Designing a minibinder for transcription initiation factor IIA subunit 2

The target is transcription initiation factor IIA subunit 2 from Caenorhabditis elegans.

Target sequence: MEKPNYQLYRNTTLGQALQKTLDDFVGDQMIPDSLSKKIMDSFDKSINKILPHKAKNKVNFRADKLRAYRYCDNVWTFIVEQIDLRDAVEGGTVDRLKIVACDGQTKGQIGHA

Starting binder: QAARNARAGHPYEAAVEIERNGNRRVGPARLKSVPAGLPPSDEEVEEDRPVEFTLEYPPDFKF

Structure prediction before any mutation:
Amino acid sequence: MEKPNYQLYRNTTLGQALQKTLDDFVGDQMIPDSLSKKIMDSFDKSINKILPHKAKNKVNFRADKLRAYRYCDNVWTFIVEQIDLRDAVEGGTVDRLKIVACDGQTKGQIGHA
Amino acid sequence: QAARNARAGHPYEAAVEIERNGNRRVGPARLKSVPAGLPPSDEEVEEDRPVEFTLEYPPDFKF
Repeated sequence: MEKPNYQLYRNTTLGQALQKTLDDFVGDQMIPDSLSKKIMDSFDKSINKILPHKAKNKVNFRADKLRAYRYCDNVWTFIVEQIDLRDAVEGGTVDRLKIVACDGQTKGQIGHA
Repeated sequence: QAARNARAGHPYEAAVEIERNGNRRVGPARLKSVPAGLPPSDEEVEEDRPVEFTLEYPPDFKF
């Protein structure tokens, strides 16, 4: 039940732009690092609140190109291209899809097994 | 319990960023499994191979 502080969106284009701007301000001593961290926390909460939360639709798709992937700190990042969204209404073609995925539930099970 | 996470099919909380005609949209999703044959790497690995994904996404979200 840790959804409000979920940090997945930091690896989107918007989140990365915000982080870079804040890092520049910290480097120029315009703000302290603690404020930068608070702003990023606020970004996490705001974007999770605004975006839809109910995942009811399912799509199985094949992408012709997995362009790149990364796994760090329990977070997968996939960049894929040439995607056919046959199952999605109004899906059509998608030029690029970035998937940022985390299994954050594994740490919550340590206490029992 | 940790071994069960390695069996595939364990859902992942996800965010997707979709680019179409120069427009970007961001939305929540769930990734059903990670594609096979991708060793973990903390540095970005460039590939050029087909992959298959199964995502769950909100009914109001359009790709």

All structures and binding outcomes here are computational predictions, and none has been measured.

Step 1. Binder E17 hydrogen-bonds to target T13 and pairs backbones with K98, while binder V34 rests on target W76 and F78. How do E17N and V34M affect the starting binder?

Prediction: The variant probably outperforms it and becomes the working design. N17 keeps only the backbone pairing, and binder V26 now pairs with target T13. M34 touches the same aromatic rings, which flexible methionine may fit better, though neither edit is tested alone.

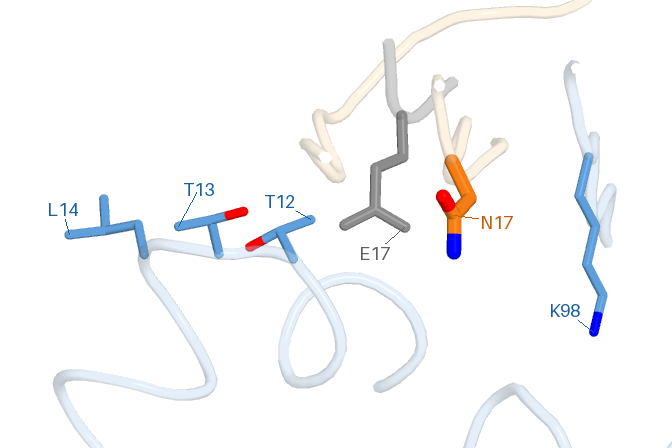
E17N beside target T13 and K98, with the old side chain gray, the new one orange and target residues blue. These views use one predicted model apiece and draw its polar contacts as dashes; only those that persist from model to model count as bonds in the text.

Step 2. Binder A14 touches target A101, while loop residues D42 and P50 touch target C72 and the R62/D64 pair, respectively. Can I order A14I, D42V and P50D without worrying about losing binding?

Prediction: No, binding likely drops. I14 reaches target I99 through A101, but V42 makes little contact. D50 forms a salt bridge with target R62 yet approaches D64, where repulsion may offset the gain.

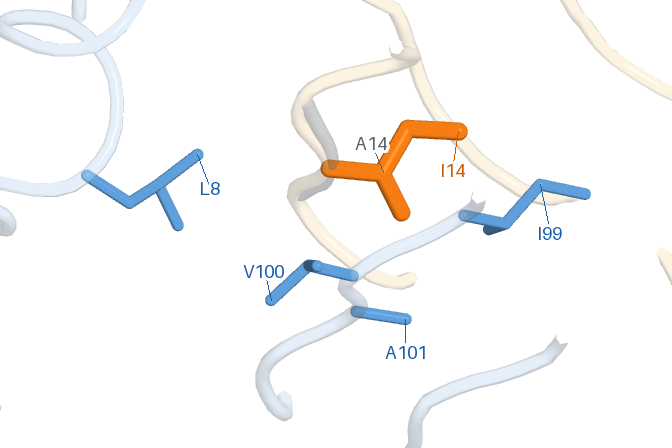
A14I beside target I99, V100 and A101.

Step 3. Binder P28 lies against target Y9 and L51, and binder Y57 pairs backbones with target K56 and N57. Is the variant with P28Y and Y57E going to bind worse?

Prediction: Yes, far worse in the model. Y28 finds no stable contact, and E57 loses the bond to target K56. Tyrosine may fit poorly at 28, or glutamate may suit the nonpolar target V59 less well than a ring does.

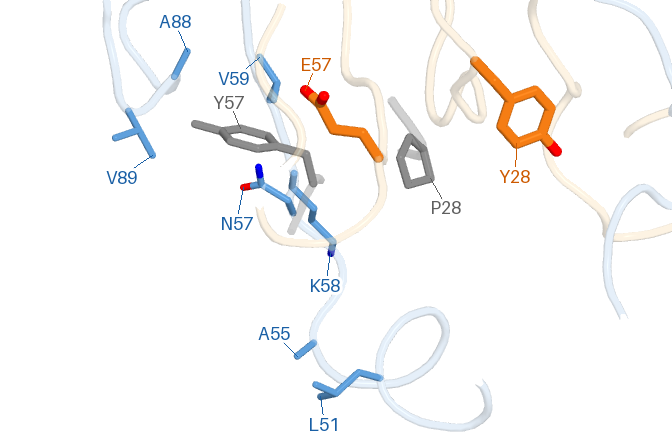
P28Y and Y57E with target L51, N57 and V59.

Step 4. In the binder's loops, M34 covers target W76 and F78, and P59 meets target N57. Would M34T with P59W make a stronger or a weaker candidate?

Prediction: Weaker, it seems. T34 still meets both rings, while W59 only grazes target N57. Small, polar threonine may cover the aromatic patch less well, though either edit could be responsible.

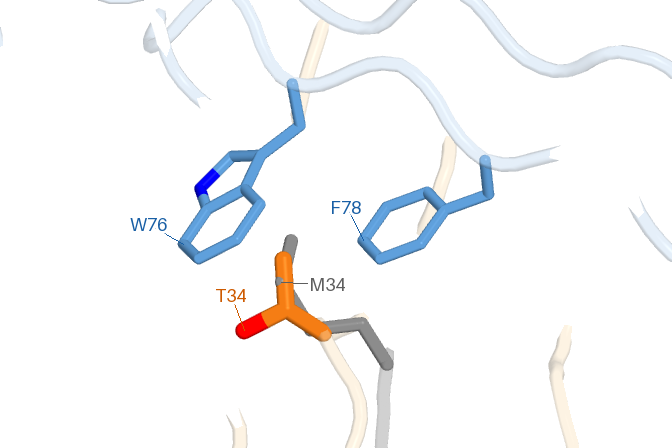
M34T beside target W76 and F78.

Step 5. On the binder's first strand, E13 contacts target Y6, Y9 and C102, and E19 pairs with target D95 and R96. Do E13N and E19L give a better, worse or equivalent binder?

Prediction: A better binder is expected, and both edits join the working design. The backbone pairing survives, with N13 against target Y9 and L19 against target R96. Leucine may suit that arginine's hydrocarbon stem, but the contacts offer no clear explanation.

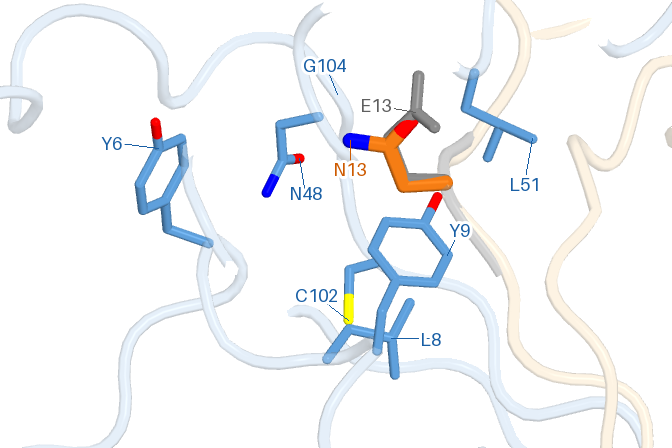
E13N near target Y6, Y9 and C102.

Step 6. Binder L19 leans on target R96, while binder R20 forms a salt bridge with target E90 and bonds to the G91 and T93 backbones. How do L19R and R20K affect the working design?

Prediction: The variant probably underperforms it. R19 puts positive charge beside target R96, and K20 bonds only to the backbone of target E90. Both repulsion and lost bonds may contribute.

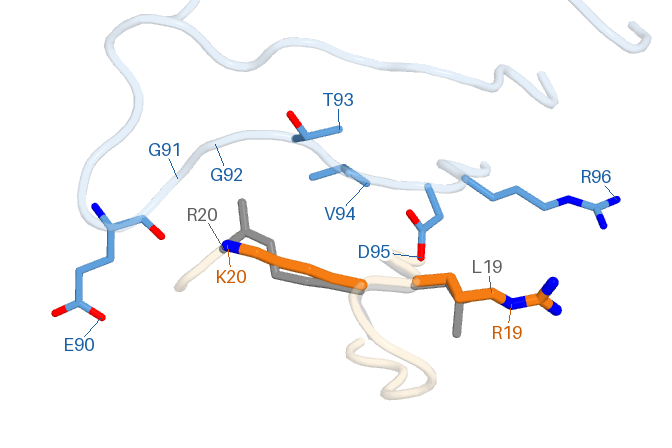
L19R and R20K near target E90, G91, T93 and R96.

Step 7. Binder H10 hydrogen-bonds to target Q105. On the first strand, A15 contacts target L8 and V100, and I18 touches target V94 and L97. Can I order H10R, A15I and I18V without losing binding?

Prediction: Yes, computed binding improves slightly, and all three edits are kept. R10 makes little contact and V18 retains its partners. I15 nestles against target L8, Y9 and V100, so fuller hydrophobic packing is a plausible contributor.

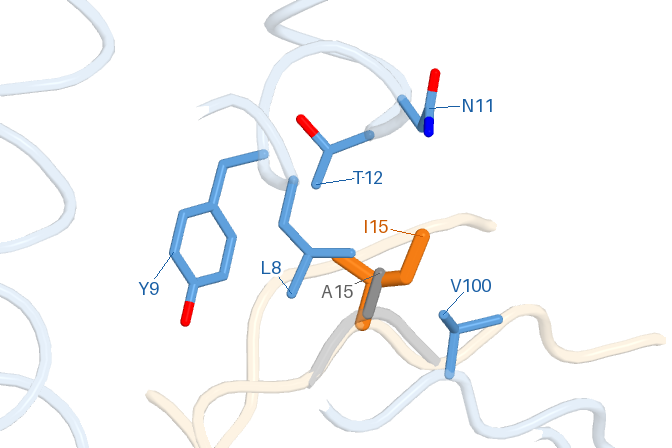
A15I among target L8, Y9 and V100.

Step 8. Binder R30 lies on target L51 and P52, and binder K62 touches target E90. Is the variant with R30W and K62N going to bind worse?

Prediction: No, it is expected to bind about equally, and the working design stays. W30 meets target L51 and K56, while N62 only brushes target V89 and E90. The larger ring seems to trade contacts without adding much.

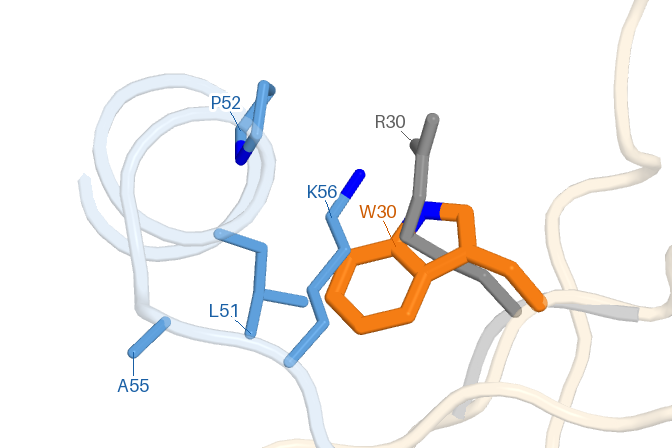
R30W near target L51, P52 and K56.

Step 9. In the binder's loops, R49 pairs backbones with target L66, P58 touches target L51 and A55, and P59 touches target N57. Would R49I, P58D and P59Y make a stronger or a weaker candidate?

Prediction: Neither; it seems equivalent and is set aside. I49 adds packing against target L66, Y59 stays on target N57, and D58 makes only faint contact. Gains and losses may cancel.

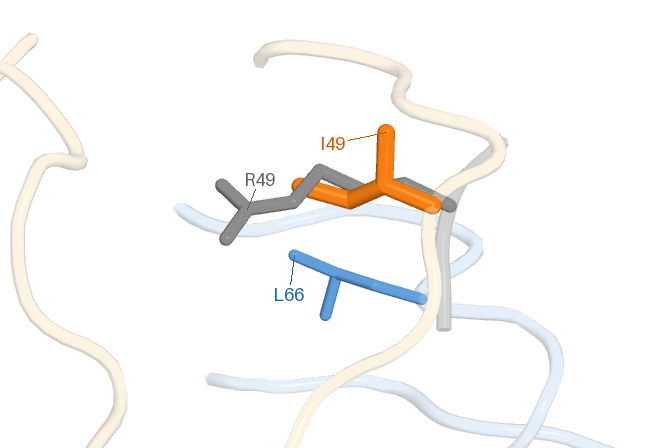
R49I beside target L66.

Step 10. On the binder's second strand, N23 has no lasting target contact, while V26 touches target T12 and bonds to T13 through its backbone. Are N23R and V26T together better, worse or equivalent?

Prediction: Equivalent, so neither is kept. Contacts at both positions are unchanged, probably because threonine resembles valine in shape and the hydrogen bonds use the binder's backbone.

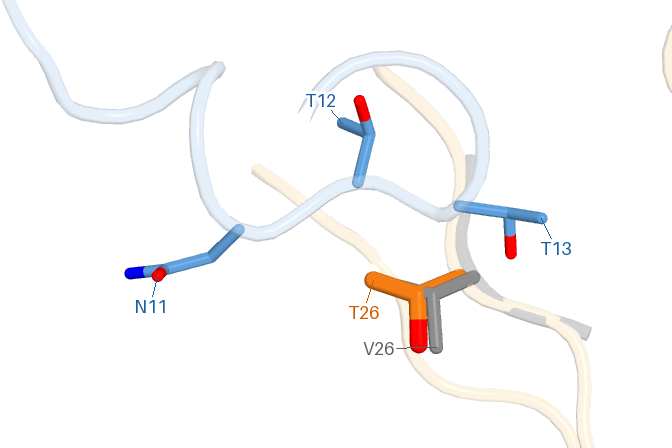
V26T beside target T12 and T13.

Step 11. Binder M34 sits on target W76 and F78, and binder E56 touches target A55. How do M34V and E56R affect the working design?

Prediction: The variant probably underperforms it slightly. V34 keeps both aromatic partners, while R56 also reaches the positively charged target K58. Repulsion there, or the shorter side chain at 34, could explain the dip.

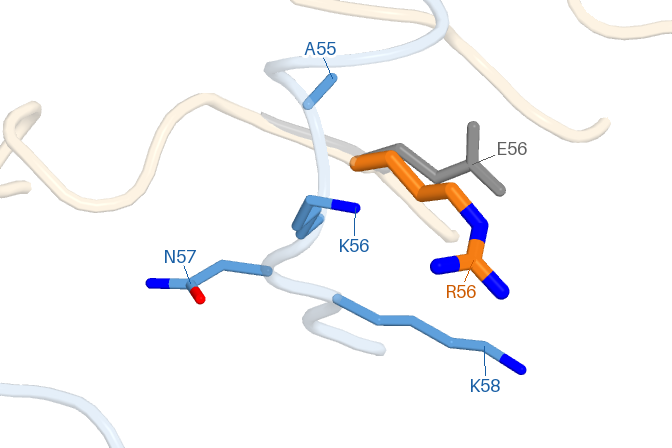
E56R near target A55 and K58.

Step 12. Binder T54 touches target K58 and hydrogen-bonds to N60, while the binder's terminal F63 rests on target L85. Can I order T54K and F63Y without risking binding?

Prediction: No, binding is expected to drop. K54 touches target N60 without the hydrogen bond, and Y63 shifts to target V89. The lost bond or the more polar ring may be the cost.

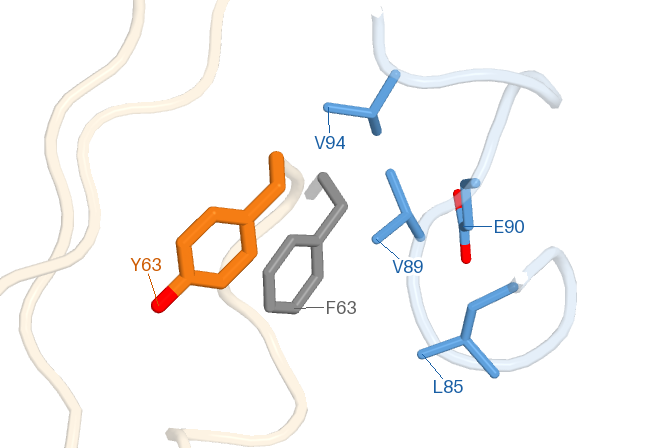
F63Y near target L85 and V89.

Step 13. Binder R49 pairs backbones with target L66, and binder F63 contacts target L85. Is the variant with R49H and F63Q going to bind worse?

Prediction: Yes, modelled binding is far worse. H49 keeps the pairing and adds packing, whereas Q63 has no settled contact. Losing the hydrophobic ring is the likelier cause, although it is not isolated.

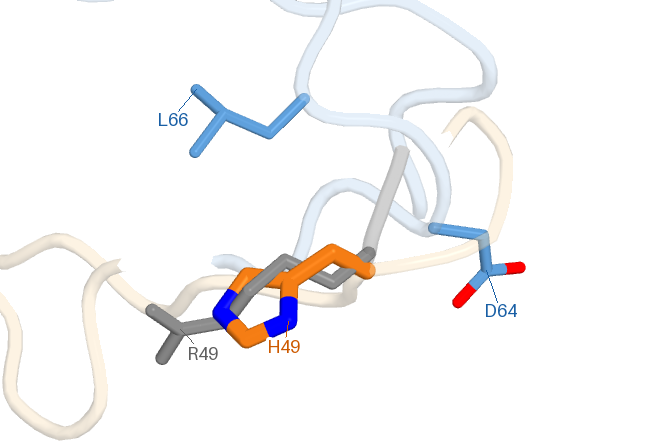
R49H near target D64 and L66.

Step 14. Binder N13 hydrogen-bonds to target Y9 and pairs with C102, while binder R49 pairs with target L66. Would N13K with R49I make a stronger or a weaker candidate?

Prediction: Slightly stronger, it seems, and it becomes the working design. K13 keeps its backbone pairing, touches target N5 and hydrogen-bonds to target N48. I49 makes little contact, but binder E47 now pairs with target L66, and binder E46 forms a salt bridge with target R67. Either rearrangement may help.

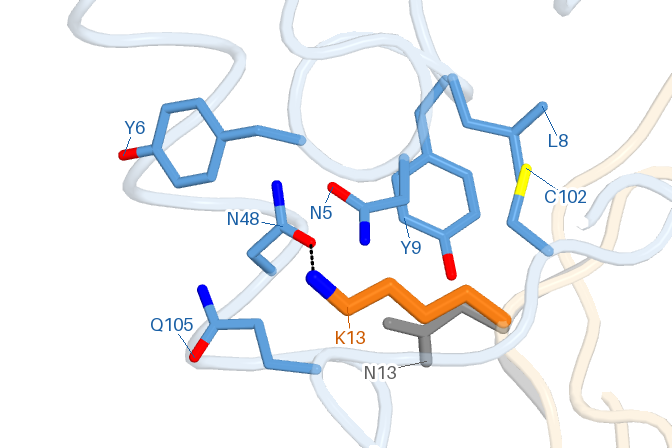
N13K near target N5, Y9, N48 and C102.

Step 15. Binder P28 sits among target Y9, T12, I47 and L51, and the backbone of binder P39 bonds to target Y69. Are P28L and P39F together better, worse or equivalent?

Prediction: Equivalent, so the working design stands. Both positions keep their partners. Leucine apparently fits where proline does, and the F39 ring adds no contact.

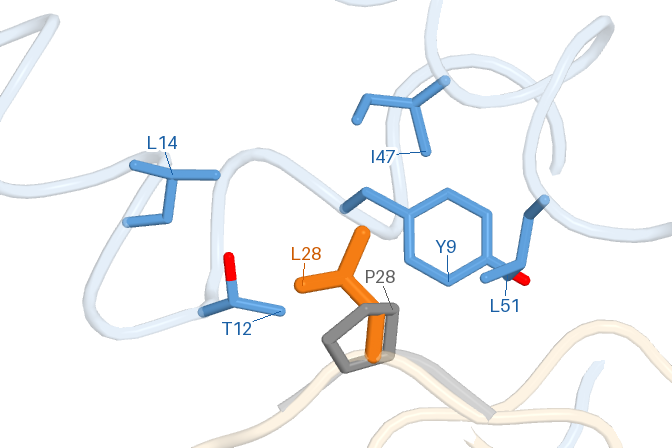
P28L among target Y9, T12, I47 and L51.

The best design comes from step 14 and is predicted to bind far better than the start, with a confidently modelled interface. Relative to the start, it carries H10R, E13K, A15I, E17N, I18V, E19L, V34M and R49I.

Final binder: QAARNARAGRPYKAIVNVLRNGNRRVGPARLKSMPAGLPPSDEEVEEDIPVEFTLEYPPDFKF

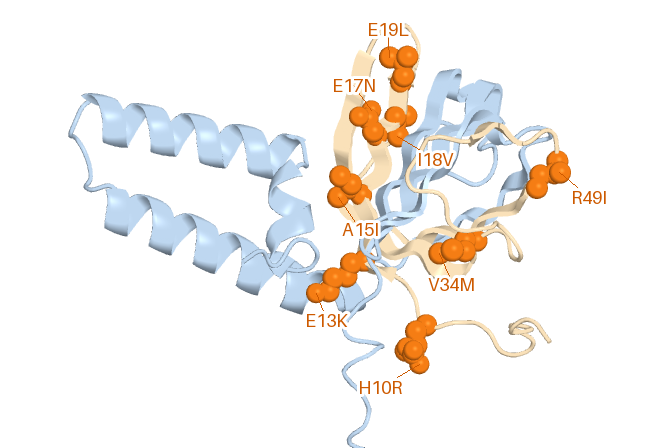
The final complex, with the target pale blue, the binder pale orange and side chains changed from the start as orange spheres.

The predictions favor a binder that pairs backbones with the target's strands: binder 13 to 19 along target D95 to C102, binder 41 to 47 along target L66 to Y71, and binder 51 to 57 along target K56 to A63.

Around that framework, they favor nonpolar side chains: isoleucine at 15 against target L8, Y9 and V100, proline or leucine at 28, methionine at 34 over target W76 and F78, and phenylalanine at 63 by target L85. Binder K13, L19, R20, T54 and Y57 also appear worth keeping, as does the unedited F53 against target F61, F78, V80 and I99.

Because the edits come in groups, each preference is an inference. The predictions argue against placing like charges beside target D64, R96 or K58, putting tyrosine at binder 28, or making binder 34, 57 or 63 more polar.